Shaping a minibinder against a bacterial response regulator

A leucine near the start of a helix stands out from the target's surface, with other nonpolar side chains beside it and acidic ones toward both ends of the helix. The target is an Alphaproteobacteria response regulator containing a CheY-like receiver domain and an AraC-type DNA-binding domain, though the sequence here may cover just one domain. All structures and binding effects below are computed and await experimental confirmation.

Target sequence: MVQFANSTTAVVLVVEDEPLIMLGSVQIVEDLGYIALQATNADEAIVLLEAHPEIVIVFTDIQMAGSMDGLALSNWAANRWPPLRFIIVSGGMRPRLVDMPTDAVFLAKPFKSSAIGRAIEGFRAAS

Starting binder: HKKKKKKKKKKKFIKLAKKIIKFFVKKSKNLDKKDKKIIQKIRDQLMKIVYNTRNPEEVIEKVLKILKENGVDPKEIIKVYFLFEQILDD

The two are predicted to dock like this:
């Protein structure tokens, strides 16, 4: 039996280096009823992951400037914090399943806000 | 049913439009006085759309038109378009 704790607010880390795209991603997460934390590159994301153990989902674009792209960040974070779940988005080439964290959800751009909602619901149902 | 969905969709579009207005107003902090007037004009026009337009799809068209008429970079206009399309989910 899958049980939702309606009073529990999931915390989603949004990793996006484009300011306008960040606005949209944050609104999607908040409109779904979750708390959005924001990082503009992998180094900021790691700092937030270390400081906020309540983060349960990483929502990242693959293509971003900095020390790691979003795919590298996701795989690194998955090994460091094993219960994290990942939504990985790209306008470019789709990564192979084996190159993503286990059970990660990939969304090709353009994607709809409902696809994010279904991914998060899927993670919670699997818990 | 349909009325509740339209009201929720309008609310999301207005919320996004306000965030876009705020983004372009913040961008004016690094511009000279003439560019700030242009951004403030865009802000005023967009606020009128937010308060006067009932149809969310019409909000998208008017926002894009105002951004284009006020010389906003086409790359930014395309991003705004995709942000609105992202939340057009039935």

The 90-residue binder meets that leucine, L20, and the surrounding surface mainly through its first and fourth helices. Each variant is made from the best design so far, called the working design.

The first variant, Q86Y, replaces a helix 4 glutamine that rests against target I28 and F111 and shares a backbone hydrogen bond with S113. The predicted verdict is strongly destabilizing for binding. No reliable binding arrangement emerges, perhaps because the rigid ring cannot fit where the two backbones approach, and Q86 stays.

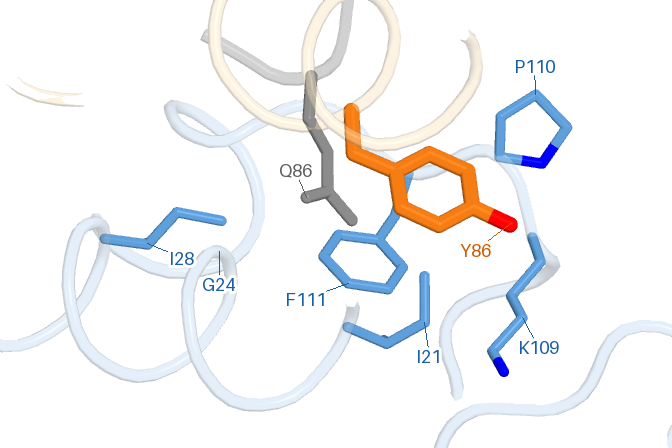
Binder change Q86Y, with the old side chain in gray, the new one in orange and target residues including I28 and F111 in blue. Throughout, dashed lines are the polar contacts of just the one model drawn; a bond that most other predictions lack is treated as absent in the text.

K19R+I87F alters a helix 1 lysine that touches target L23 and pairs with E30, and a helix 4 isoleucine that grazes target Q27, I28 and S113. The prediction classes this variant as affinity-enhancing, and it becomes the working design. R19 keeps the salt bridge and leans on Q27, while F87 makes fuller contact with the isoleucine's partners. Better filling of the interface may outweigh the contacts lost by binder K79 with target I21 and by binder Q86 with I28, but neither change can be credited alone.

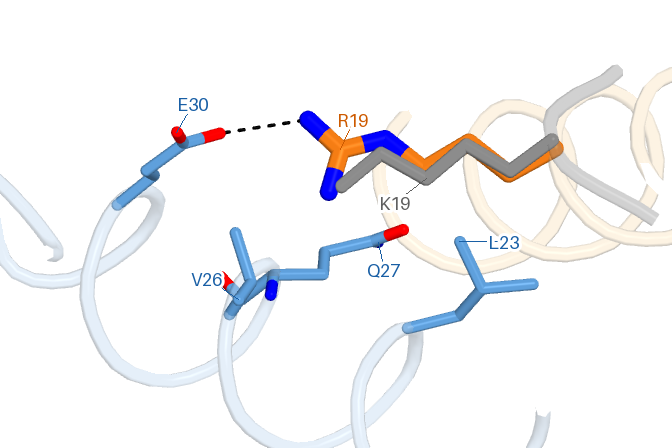
K19R beside target L23, Q27 and E30.

R19E+E76K reverses two binder charges: the arginine paired with target E30, and a helix 4 glutamate close to the likewise negative target E18. Predicted affinity is greatly diminished versus the working design. The binder's placement becomes uncertain, and the pair is discarded. Repulsion between the new E19 and target E30 is plausible, although either change could be responsible.

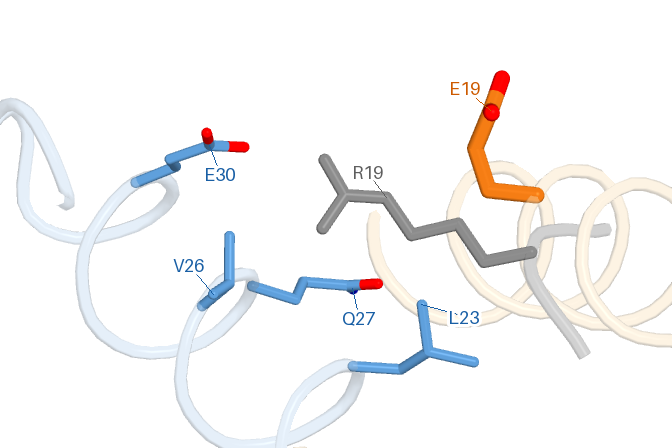
R19E laid onto the earlier design's pose, near target L23, Q27 and E30.

I20M changes a helix 1 residue that only brushes target L23. It likely makes a looser binder, so I20 remains. Methionine merely skims target L20 and L23, and binder L83 loses contact with target I21, suggesting that the longer chain unsettles nearby packing.

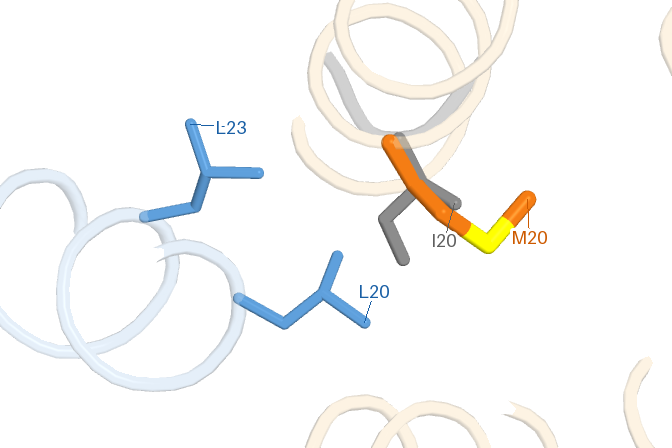
I20M with target L20 and L23.

E76R puts a positive charge in place of the binder glutamate near target E18. With this change, affinity will probably fall sharply. Although opposite charges should attract, no dependable complex is found, and the contacts do not explain why. E76 is kept.

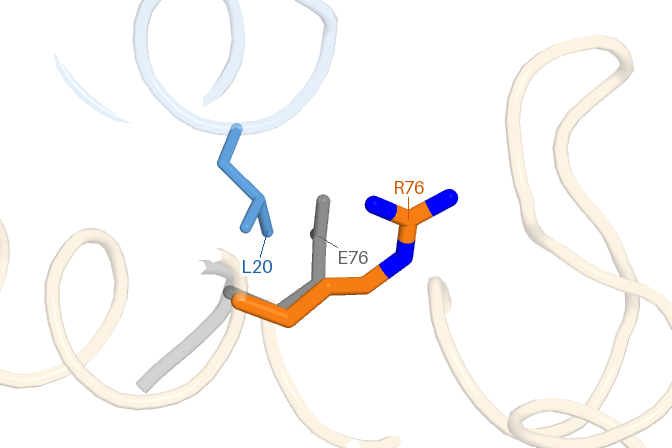
E76R next to target L20.

L16F enlarges a helix 1 leucine that lies against target Q27 and hydrogen-bonds to it through the backbone. This variant is modelled as much the weaker binder and is dropped. It has no well-defined docking position, possibly because the ring crowds Q27.

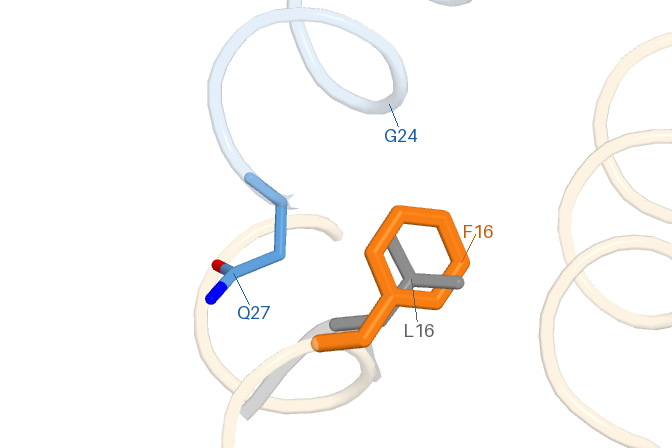
L16F facing target G24 and Q27.

L83E+D90E replaces a helix 4 leucine seated on target L20 and I21, along with the binder's terminal aspartate, which has no stable partner in this model. The computed verdict is severely destabilizing for binding, and neither change is kept. The complex cannot be placed reliably. Burying a charge against nonpolar residues is the likeliest cost, though this variant does not isolate it.

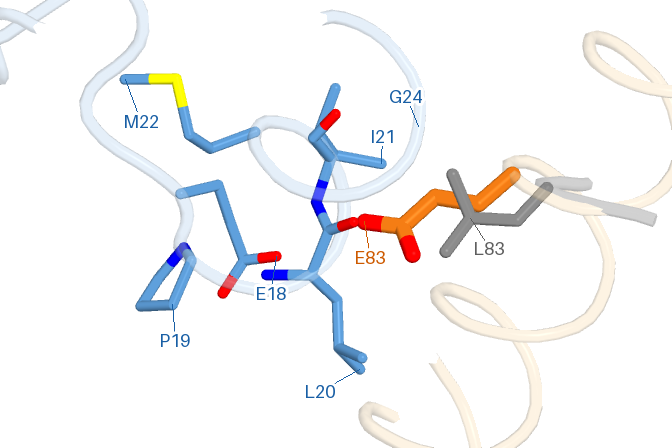
L83E laid onto the earlier design's pose, among target residues including L20 and I21.

K12N shortens a helix 1 lysine that touches target D31 and makes a backbone hydrogen bond to Q27. The change is classed as affinity-enhancing in the prediction and joins the working design. Asparagine preserves both contacts and adds a hydrogen bond to D31, so its short amide may suit the spacing better than a long, mobile lysine. Elsewhere, binder R19 gains contact with target L23, and binder F87 leaves S113.

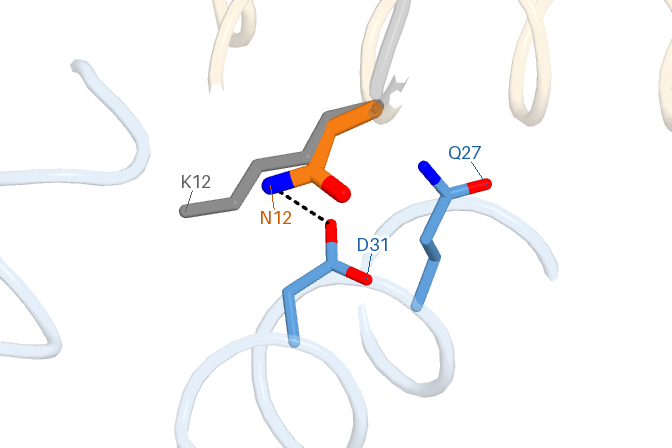
K12N with target Q27 and D31.

L16I moves the side-chain branch of the binder leucine that contacts target Q27. Modelled affinity is far below that of the working design, so leucine stays. No trustworthy arrangement results. Branching next to the backbone might disturb the helix here, but that inference is tentative.

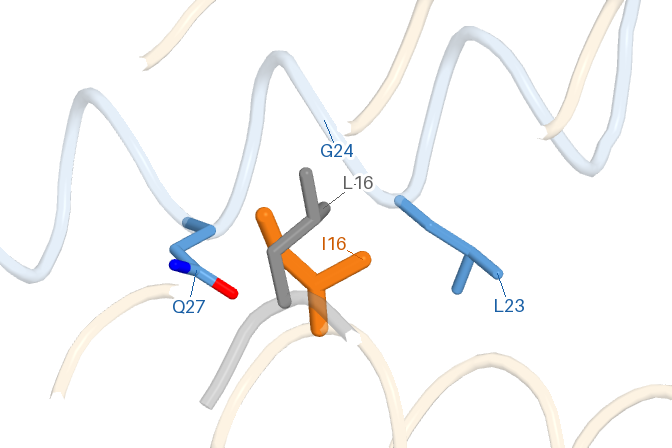
L16I near target L23, G24 and Q27.

K15L replaces a helix 1 lysine that lies along target Q27 and forms a salt bridge with D31. The result is expected to bind more loosely and is set aside. Leucine still touches Q27 but cannot pair with D31, which probably accounts for the loss.

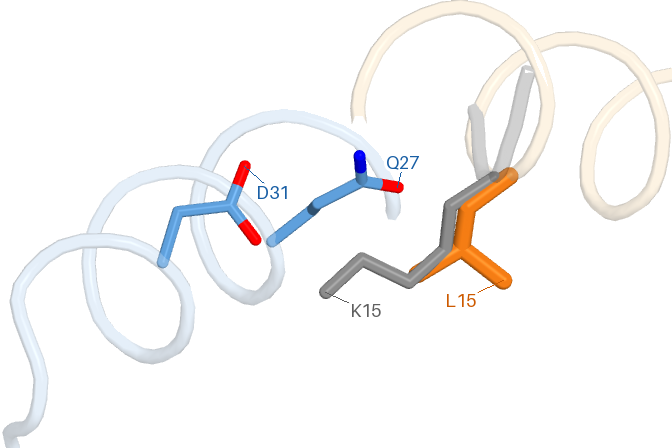
K15L beside target Q27 and D31.

F82S removes a helix 4 ring in marginal contact with target P110. Affinity is predicted to decrease, and F82 is retained. Serine finds no lasting partner, but so slight a lost contact hardly explains the result.

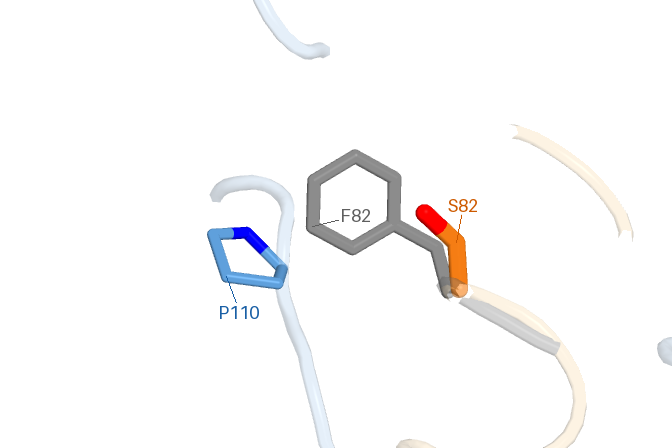
F82S near target P110.

D90E, now alone, lengthens the terminal aspartate, which in the current model touches target K112, hydrogen-bonds to S114 and pairs with R118. The variant is computed to be neither stronger nor weaker, so D90 stays. Glutamate keeps only the K112 contact, suggesting that polar contacts at the chain's end contribute little. The result also points to L83E as the likely problem in the earlier pair.

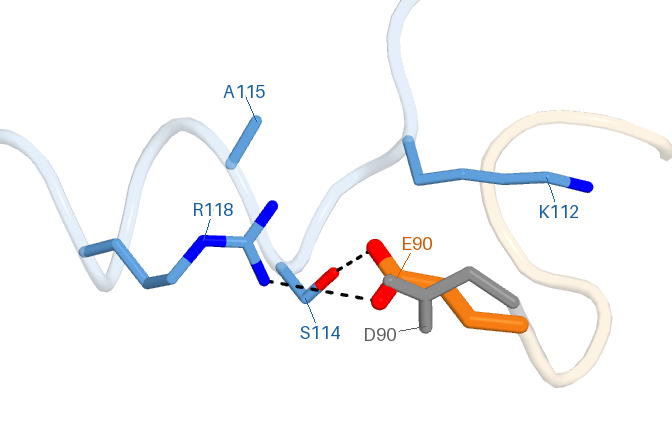
D90E with target K112, S114 and R118.

K79L removes the charge from a helix 4 residue that touches target E18 and I21 and forms a salt bridge with E18. The predicted verdict is stabilizing for binding, and L79 enters the working design. Leucine contacts E18, L20 and I21, and binder E76 no longer sits close to the like charge of E18. Added nonpolar burial and reduced repulsion appear to outweigh the salt bridge.

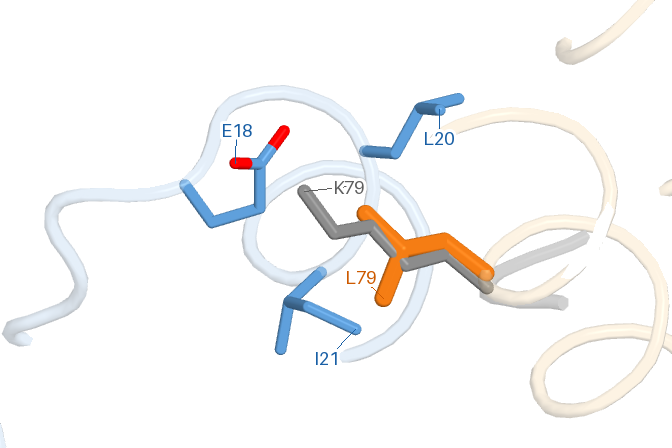
K79L against target E18, L20 and I21.

K15R offers a different positive group in place of the lysine contacting target Q27 and D31. It is classed as affinity-neutral in the model and is not adopted. Arginine reproduces both the packing and the salt bridge, so, taken with K15L, charge seems to matter more than exact shape.

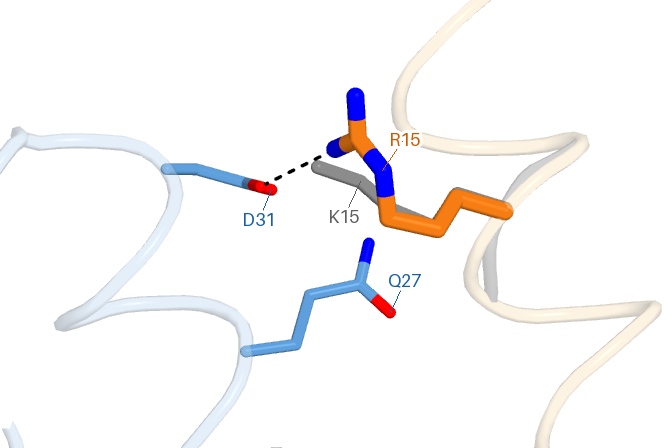
K15R with target Q27 and D31.

K15R+E85N combines that change with one at a helix 4 glutamate whose backbone hydrogen-bonds to target K112. Predicted affinity is retained, and the working design stands. R15 again contacts Q27 and D31, and N85 keeps the hydrogen bond, presumably because a backbone interaction needs no particular side chain.

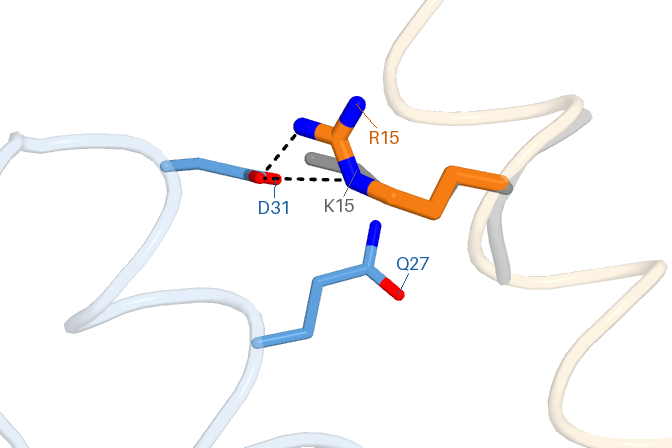
K15R from the paired variant, beside target Q27 and D31.

D89E extends a binder loop residue that scarcely reaches target K112. It likely makes the binder neither tighter nor looser and is left out. The contact remains glancing, consistent with a peripheral position.

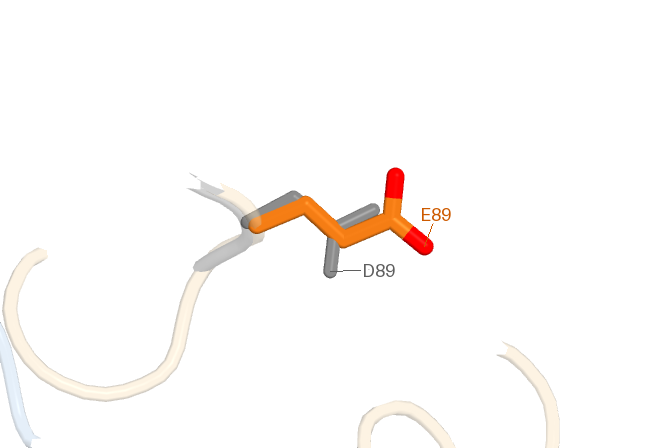
D89E, with no target residue close enough to draw.

F82E puts a charge in place of the binder ring, which now has no consistent target contact. Affinity will probably stay put, and F82 remains. Glutamate also lacks a partner, so contacts do not explain why it fares better than serine. It may support the helix better, though the working design has also changed between the two variants.

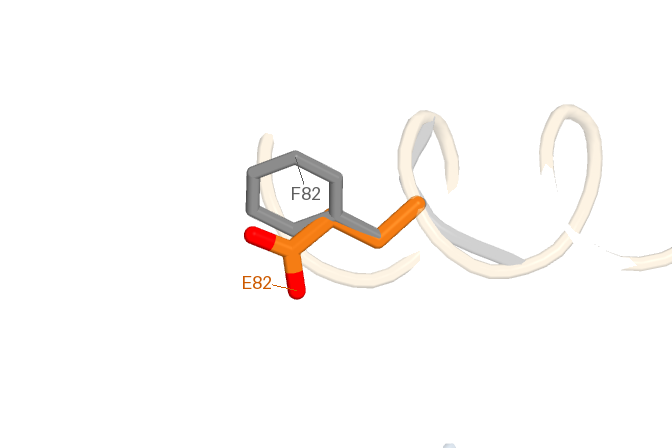
F82E, with no target residue near enough to show.

E76T places a short, branched side chain where the binder glutamate now rests on target L20. The variant is predicted to be far the weaker binder and is rejected. No convincing complex forms. Together with E76R, this suggests a need for glutamate's charge or shape, perhaps partly to steady the lysine-rich binder itself.

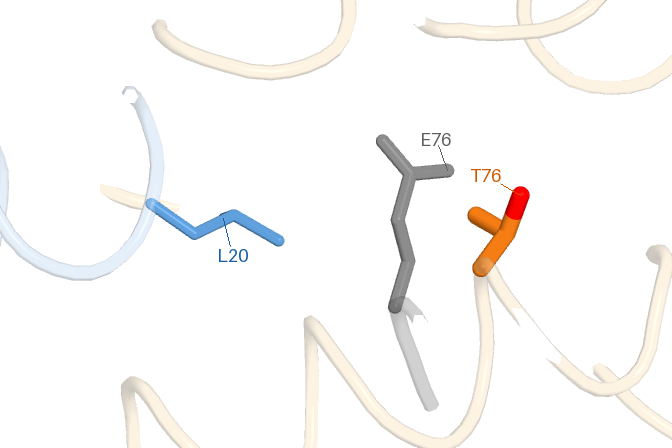
E76T laid onto the earlier design's pose, near target L20.

L16I returns in the design that now carries L79, where the binder leucine still lies against target Q27 and bonds to it through the backbone. The computed verdict is neutral for binding, and L16 stays. Isoleucine keeps both interactions and reaches target L23, which binder F23 releases. Binder R19 gains a hydrogen bond to Q27, binder K75 a salt bridge to E18, and binder F87 a contact with S113. Isoleucine can evidently fit: L79 may make the interface more forgiving, or the earlier result may reflect uncertainty in the prediction.

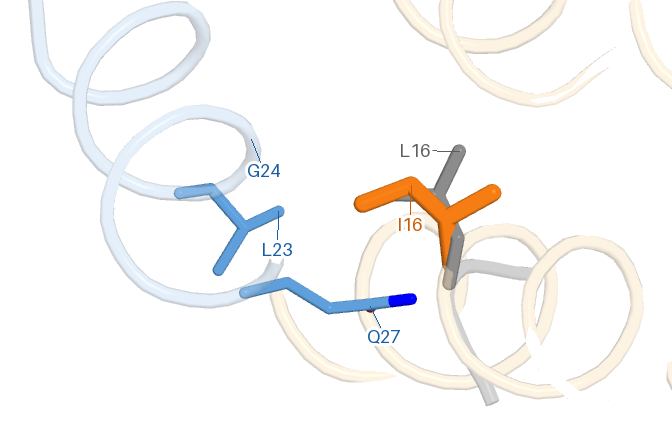
L16I alongside target L23, G24 and Q27.

The best design overall carries K12N+K19R+K79L+I87F. It is predicted to bind far better than the starting design, with a confidently modelled interface.

Final binder: HKKKKKKKKKKNFIKLAKRIIKFFVKKSKNLDKKDKKIIQKIRDQLMKIVYNTRNPEEVIEKVLKILKENGVDPKEIILVYFLFEQFLDD

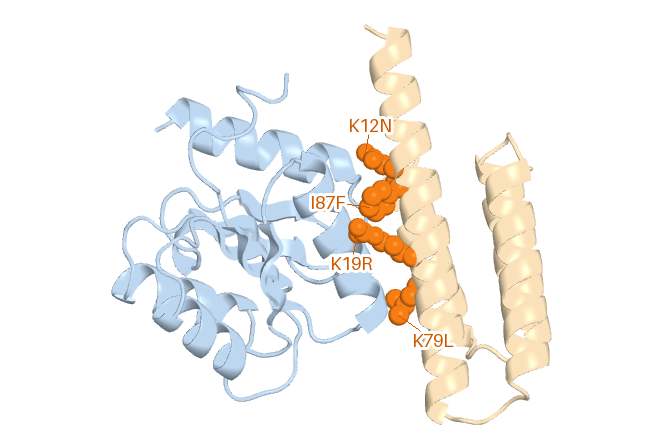
The final complex, with the target pale blue, the binder pale orange and the side chains that differ from the start as orange spheres.

The predictions favor a binder that covers target L20 and I21 with nonpolar side chains, here L79 and L83, with F23, F24 and V80 also surrounding L20. Further along the target helix, binder F87 covers G24, Q27 and I28, though its benefit is seen only together with R19. On helix 1, the favored pattern is a short hydrogen-bond donor at 12, an aliphatic residue at 16 against target Q27, and positive charges at 15 and 19 facing target D31 and E30. On helix 4, glutamate is preferred at 76, as is glutamine at 86 against target F111 to S113.

The predictions disfavor aromatic rings at binder positions 16 and 86, methionine at 20, serine at 82, loss of charge at 15, the tested replacements of E76, and probably acids at 19 and 83. Positions 85, 89 and 90 accept the modest polar changes tried, with no predicted gain.